The target was a DUF2325 domain-containing protein from Clostridia, and the sequence used may represent just one domain of it.

Target sequence: MSIVIVGGHDRMSKDYIKVCKKYNCKAKVFTQMETGLRDKIGSPDAVILLTDVVSHKLVRTAKKEADKKNITIIRNHNSTVSSLETVLKNIVNN

The site was a β-strand together with its flanking loops and nearby helices, and the binder was a nanobody (VHH).

Starting nanobody: EVQLVESGGGLVQPGGSLTLSCAASGFTGILNNMAWYRQAPGKKRELVAGISLGGDTRYMDSVKGRFTISRDNAKNSVYLQMNSLRAEDTAVYYCATTYSRGQDWIFVWGQGTLVTVSS

Every structure and outcome here came from computational prediction, and none was measured at the bench. Residues are numbered sequentially along each chain, without an antibody numbering scheme.

In the starting model, CDR3 lay against the target strand running from Ile73 to Asn76. The binder's Trp105 paired backbone to backbone with target Arg75 and rested against Lys63, Ile73 and Arg75. Beside it, binder Gln103 and Asp104 engaged the stretch from Arg75 to His77, while binder Phe107 covered target Thr72 and Ile74. Arg58 of CDR2 leaned on target Asn70. From the framework, Tyr37 hydrogen-bonded to target Thr72, and Trp109 reached the target helix at Asn90 and Ile91. Each mutant was made from, and compared with, the parent sequence, meaning the best design up to that point.

## Mutant 1: Gln103→Leu

The CDR3 substitution Gln103→Leu left predicted binding about the same, and it was not kept. Leucine still lay against target His77, although the hydrogen bond from this position's backbone to target Arg75 disappeared. That bond apparently contributed little, or the new side chain made up for it.

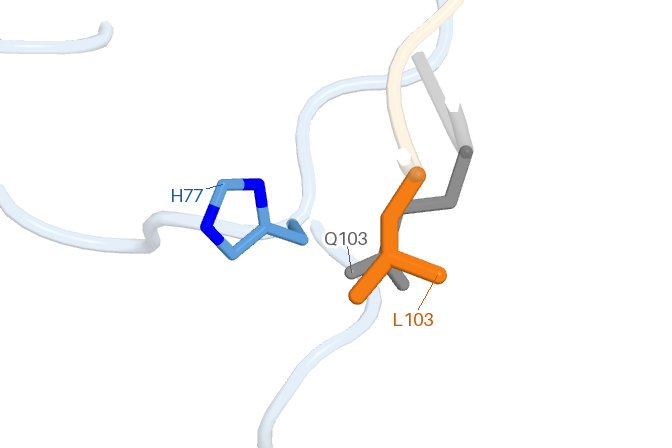
Gln103→Leu beside target His77, with the old side chain in gray, the new one in orange and the target in blue. Throughout, dashed lines are the polar contacts of just the one model drawn; the text follows the consensus of the predictions, so the two can differ.

## Mutant 2: Thr98→Met

With Thr98→Met, near the start of CDR3, predicted binding was weaker. Threonine had only grazed target Ile73, and the mutant could not be placed reliably on the target. The longer methionine may have lacked room beside the strand.

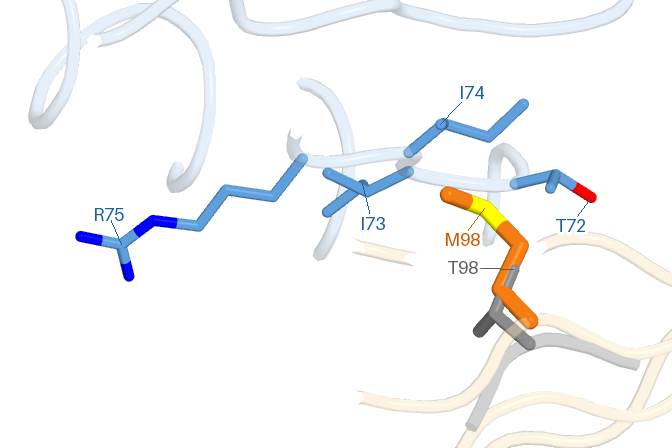
Thr98→Met with target Thr72, Ile73, Ile74 and Arg75.

## Mutant 3: Phe107→Pro

Phe107→Pro in CDR3 made predicted binding far weaker. The phenyl ring had covered target Thr72 and Ile74, and without it no convincing complex emerged. Proline offers much less nonpolar surface and also constrains the backbone, so either effect could have been responsible.

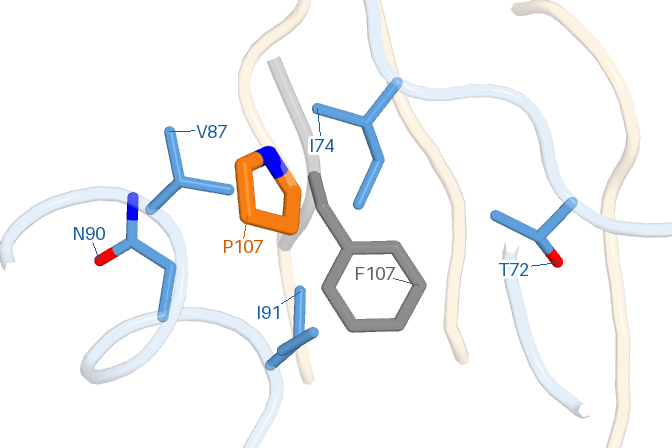
Phe107→Pro among target Thr72, Ile74, Val87, Asn90 and Ile91.

## Mutant 4: Phe107→Gln

Predicted binding was also far weaker for Phe107→Gln, whose position on the target was uncertain. Glutamine has an ordinary backbone, but would present a polar amide to the greasy side chain of target Ile74. This suggested that losing the ring was costly even without proline's constraint.

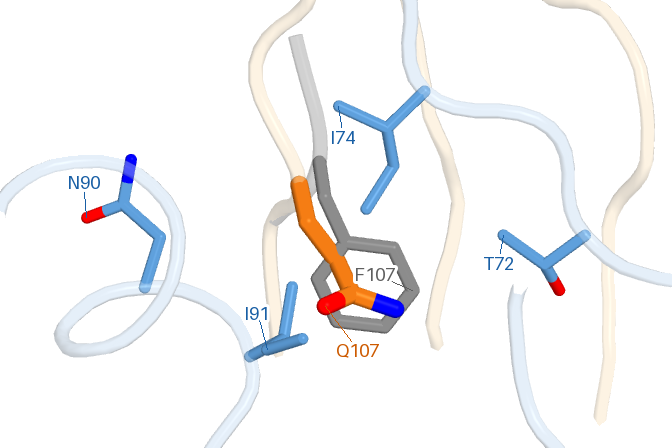
Phe107→Gln next to target Thr72, Ile74, Asn90 and Ile91.

## Mutant 5: Phe107→Tyr

Phe107→Tyr gave much weaker predicted binding. Tyrosine retained the ring that had rested on target Thr72 and Ile74, yet there was no dependable model of the complex. The added hydroxyl probably met a snug, nonpolar patch with neither space nor a hydrogen-bonding partner for it.

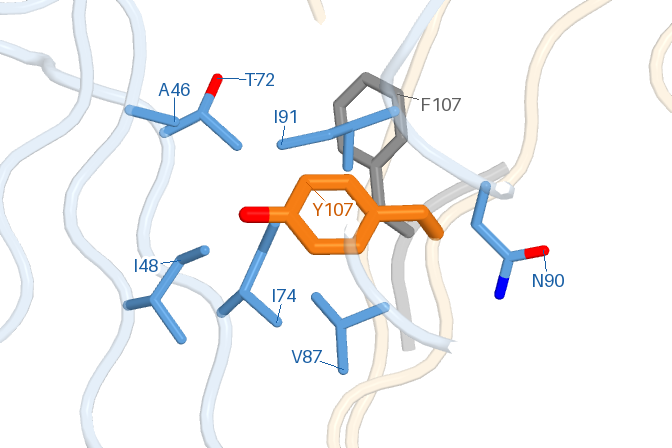
Phe107→Tyr with target residues including Ala46, Ile48, Thr72, Ile74 and Ile91.

## Mutant 6: Asn33→Asp

In CDR1, Asn33→Asp weakened predicted binding sharply. Asparagine had made no consistent target contact and the mutant had no well-defined placement, so contacts did not explain the loss. Possibly a negative charge was unwelcome near the backbone carbonyls of the target loop.

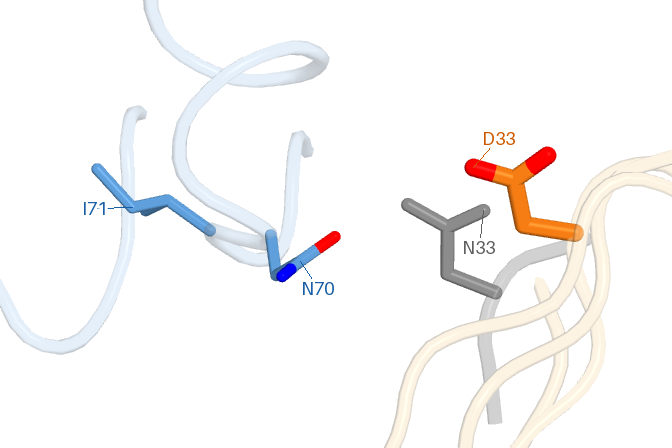
Asn33→Asp near target Asn70 and Ile71.

## Mutant 7: Ser52→Arg

The CDR2 substitution Ser52→Arg led to far weaker predicted binding. Serine had no persistent contact to lose, which pointed to the arginine as the problem. Its bulk, or its charge near target Lys68 and Lys69, may have interfered, but the complex was too uncertain to tell.

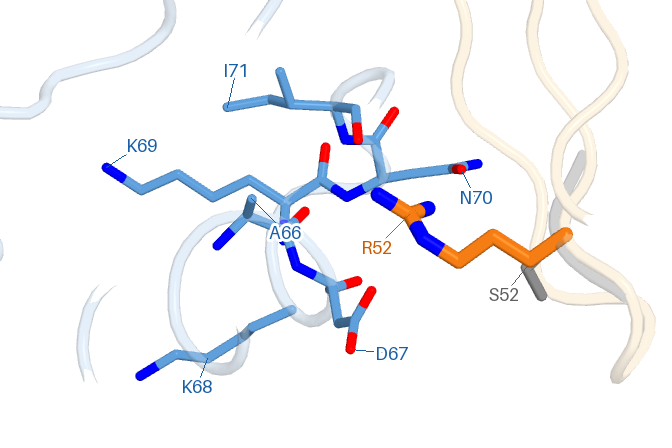
Ser52→Arg alongside the target segment from Ala66 to Ile71.

## Mutant 8: Gly50→Pro

Gly50→Pro, at the start of CDR2, made predicted binding stronger and was carried into the parent sequence. Glycine had merely brushed target Asn70, whereas the proline ring packed against it. Elsewhere, binder Tyr37 lost its hydrogen bond to target Thr72, and binder Arg58 stopped leaning on Asn70. The new packing, perhaps helped by a stiffer backbone, seemed to outweigh those losses.

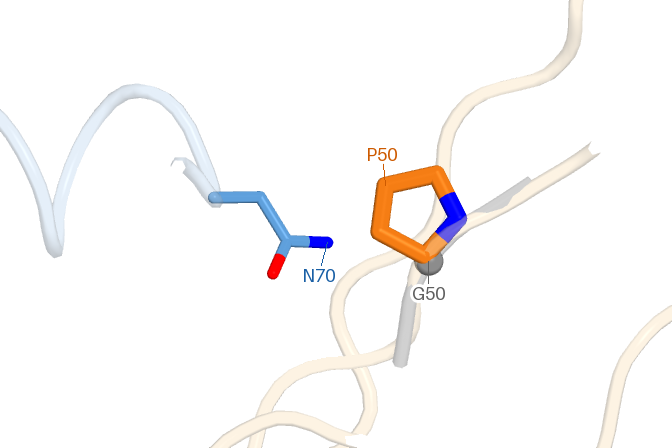
Gly50→Pro beside target Asn70.

## Mutant 9: Arg58→Leu

Predicted binding became far weaker with Arg58→Leu in CDR2. In the parent sequence, which now carried Pro50, arginine donated a hydrogen bond to the backbone of target Lys69. A leucine side chain cannot do that, which may be why the mutant found no settled position.

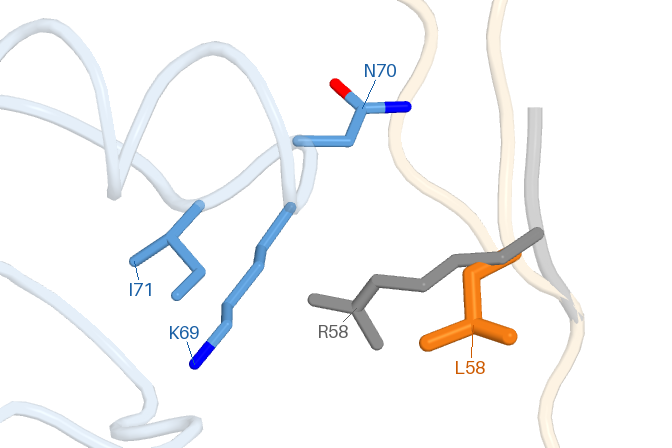
Arg58→Leu with target Lys69, Asn70 and Ile71.

## Mutant 10: Asn33→Lys

Asn33→Lys gave weaker predicted binding. Where asparagine had only skimmed target Asn70 and Ile71, lysine formed a salt bridge with target Asp67, lay against Asn70 and hydrogen-bonded to the Ile71 backbone. Binder Tyr37 also gained a bond to the backbone of target Asp45. These added contacts did not account for the result, though the cost of partly burying a charge might have exceeded their value.

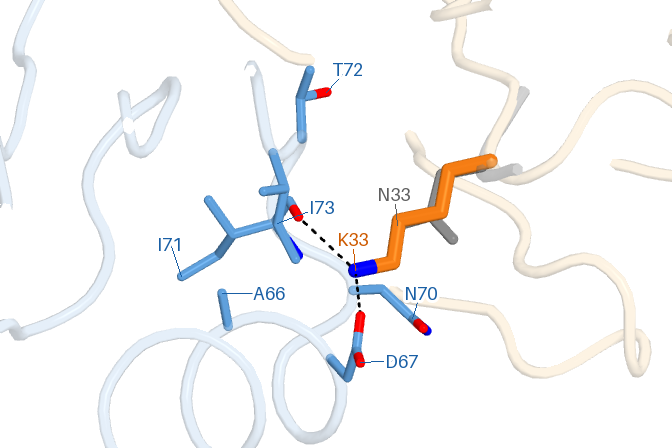
Asn33→Lys with target residues including Asp67, Asn70 and Ile71.

## Mutant 11: Ile51→His

With Ile51→His in CDR2, predicted binding was much weaker. Isoleucine had no lasting contact with the target, and the mutant yielded no trustworthy complex. This residue usually points into a nanobody's core, so a polar ring may have disturbed the support beneath CDR2.

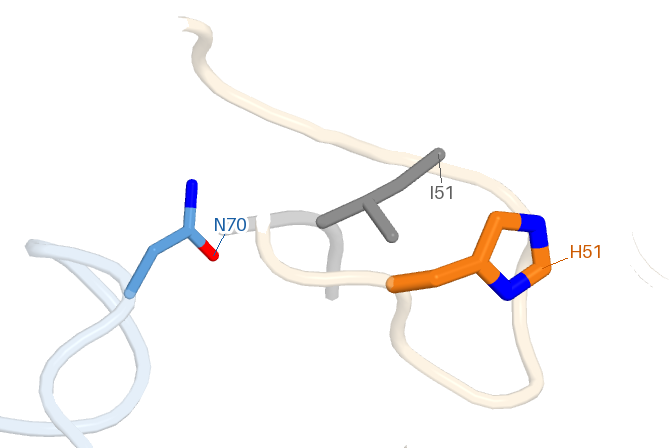
Ile51→His, shown with target Asn70.

## Mutant 12: Arg58→Lys

Arg58→Lys weakened predicted binding. Lysine preserved the hydrogen bond to the backbone of target Lys69 and added packing against Asn70, so the contacts offered no clear cause. The penalty was smaller than with leucine, consistent with a position that favored a positively charged donor and was best served by arginine's broad guanidinium group.

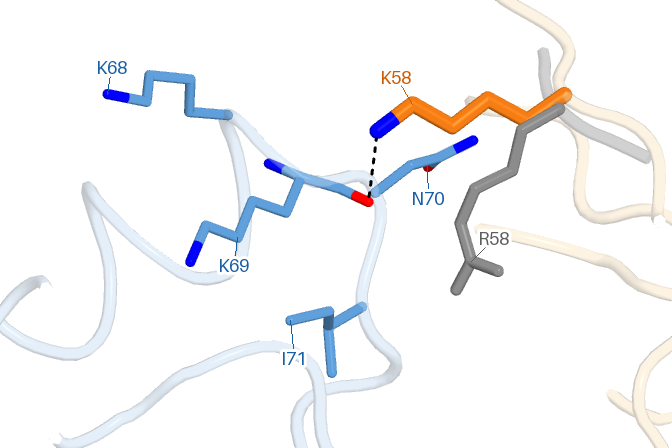
Arg58→Lys beside target Lys68, Lys69, Asn70 and Ile71.

## Mutant 13: Thr98→Glu

For Thr98→Glu, predicted binding was far weaker. Threonine had been in glancing contact with target Thr72, Ile73 and Ile74, and the mutant's placement was unresolved. Together with methionine, this suggested a space too tight for long side chains, with charge an extra burden beside the isoleucines.

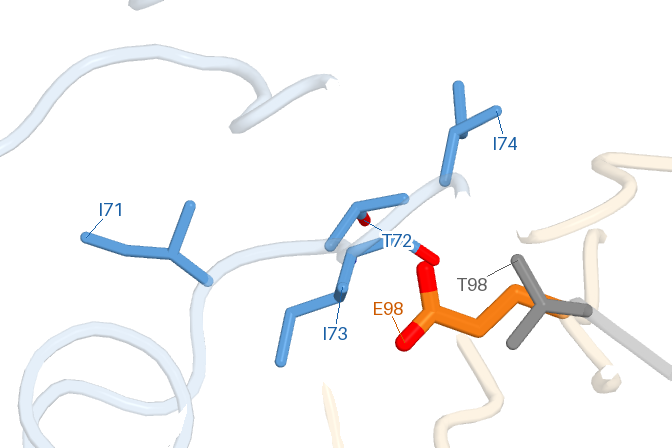
Thr98→Glu against the target stretch from Ile71 to Ile74.

## Mutant 14: Ser52→Asn

Ser52→Asn made predicted binding far stronger, and it joined Pro50 in the parent sequence. The local change was modest: serine had lightly touched target Asn70, and asparagine lightly touched both Asp67 and Asn70. However, binder Asn33 gained a hydrogen bond to the backbone of target Ile71, and binder Arg58 gained one to the backbone of Asn70. The compact, neutral amide may have helped seat CDR1 and CDR2 on the loop in a way arginine could not.

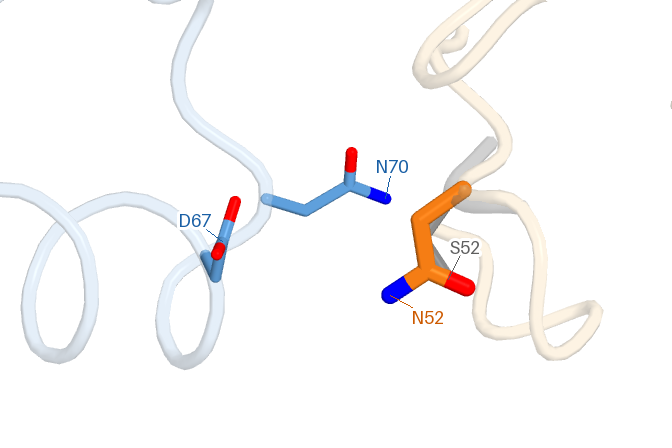
Ser52→Asn near target Asp67 and Asn70.

## Mutant 15: Phe107→Tyr

Repeated in the new parent sequence, Phe107→Tyr again left predicted binding far weaker. Phenylalanine by now contacted target Ile91 as well as Thr72 and Ile74, and its backbone hydrogen-bonded to target Asn90. Tyrosine gave no credible arrangement, so the gains in CDR2 had evidently not made the hydroxyl tolerable.

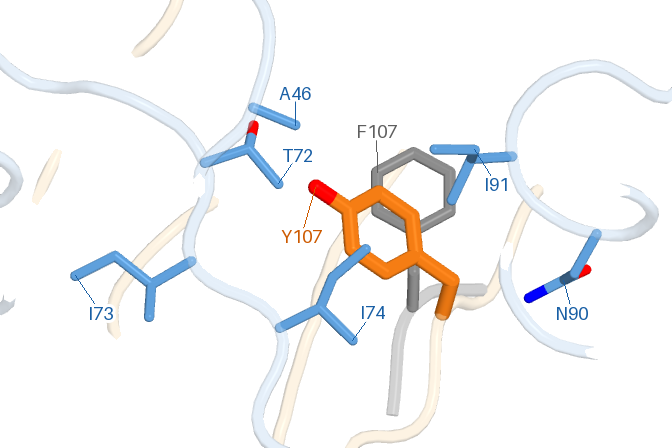
Phe107→Tyr amid target residues including Thr72, Ile74, Asn90 and Ile91.

## Mutant 16: Pro50→Gln

Much weaker predicted binding followed Pro50→Gln. Glutamine exchanged proline's packing against target Asn70 for hydrogen bonds to the Asn70 backbone and to target Thr72, while binder Arg58 lost its own bond to the Asn70 backbone. Since proline outperformed both glycine and glutamine, its compact, rigid shape was probably what mattered.

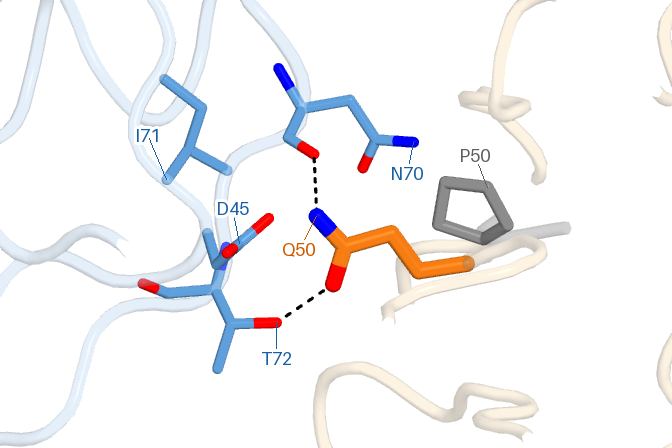
Pro50→Gln with target Asp45, Asn70, Ile71 and Thr72.

## Mutant 17: Asn33→Gln

Predicted binding was stronger with Asn33→Gln, which was retained alongside Pro50 and Asn52. Asparagine had hydrogen-bonded to target Asn70 and the Ile71 backbone. Glutamine gave up Ile71 but bonded to both the side chain and backbone of Asn70, and it bonded to and packed against target Thr72. The backbone of binder Pro50 also gained a bond to Asn70. The extra methylene seemed to provide reach without the charge of aspartate or lysine.

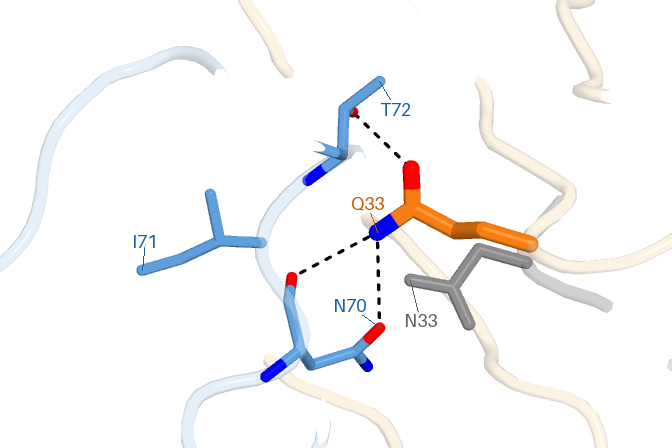
Asn33→Gln beside target Asn70, Ile71 and Thr72.

## Mutant 18: Asp104→Tyr

In CDR3, Asp104→Tyr greatly weakened predicted binding. Aspartate had nestled against target Arg75, Asn76 and His77, hydrogen-bonding to the histidine's backbone and side chain. The mutant could not be positioned with any certainty, presumably because a bulky phenol could not reproduce the close polar fit of a short carboxylate.

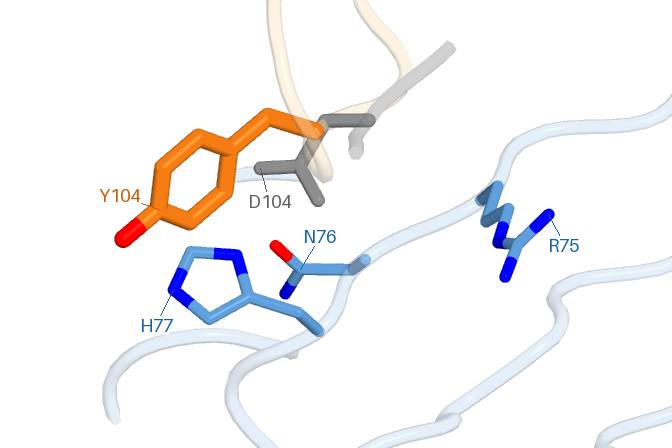
Asp104→Tyr with target Arg75, Asn76 and His77.

## Mutant 19: Gln103→Glu

Gln103→Glu left predicted binding essentially unchanged and was not adopted. Glutamate kept the bond from its backbone to target Arg75 but lost the packing against target His77, the reverse of what leucine had done. Neither contact appeared decisive on its own.

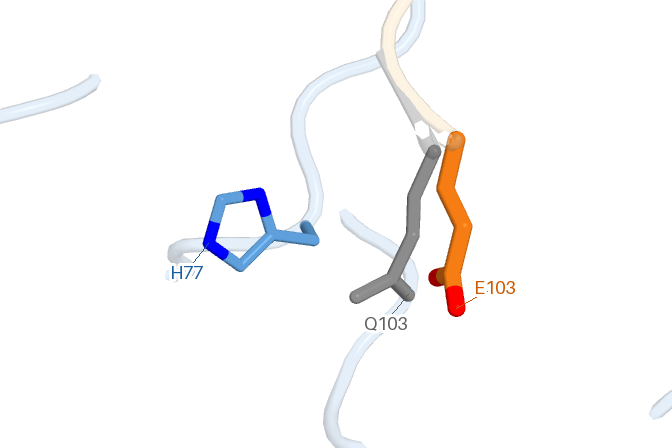
Gln103→Glu next to target His77.

## The best design and what the target favored

The best design was mutant 17, which combined Asn33→Gln, Gly50→Pro and Ser52→Asn. Its predicted binding was far stronger than that of the starting nanobody, and its interface was modelled with confidence.

Final nanobody: EVQLVESGGGLVQPGGSLTLSCAASGFTGILNQMAWYRQAPGKKRELVAPINLGGDTRYMDSVKGRFTISRDNAKNSVYLQMNSLRAEDTAVYYCATTYSRGQDWIFVWGQGTLVTVSS

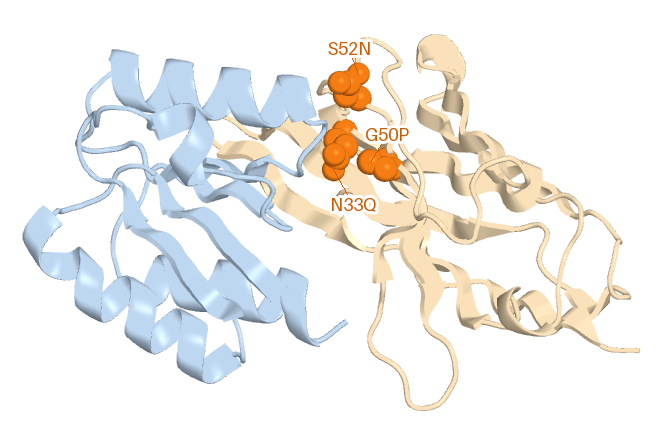
The whole final complex, with the target in pale blue, the binder in pale orange and the side chains that differ from the start as orange spheres.

The predictions favored a binder that held both the target strand and the loop preceding it. Along the strand, CDR3 did best with a short carboxylate at Asp104, facing target His77, and a plain phenyl ring at Phe107, over target Thr72, Ile74 and Ile91. Binder Trp105 supplied backbone pairing and broad packing, although it was never varied, so its importance was inferred from contacts alone. Binder position 103 tolerated both leucine and glutamate.

Around target Asn70, the predictions favored a rigid proline at binder position 50, neutral amides at 33 and 52, and arginine at 58. In the final model, much of their hydrogen bonding went to the target's backbone: binder Gln33 to Asn70, binder Asn52 to Asp67, and binder Arg58 to Lys69 and Asn70.

The predictions disfavored charged side chains at binder position 33, arginine at 52, histidine in place of Ile51, long side chains at 98, and tyrosine at 104 or 107. Extra polar contacts were not enough, as the binder's Lys33 and Gln50 showed. Stronger predicted binding came with uncharged side chains whose size and shape appeared to suit the target loop.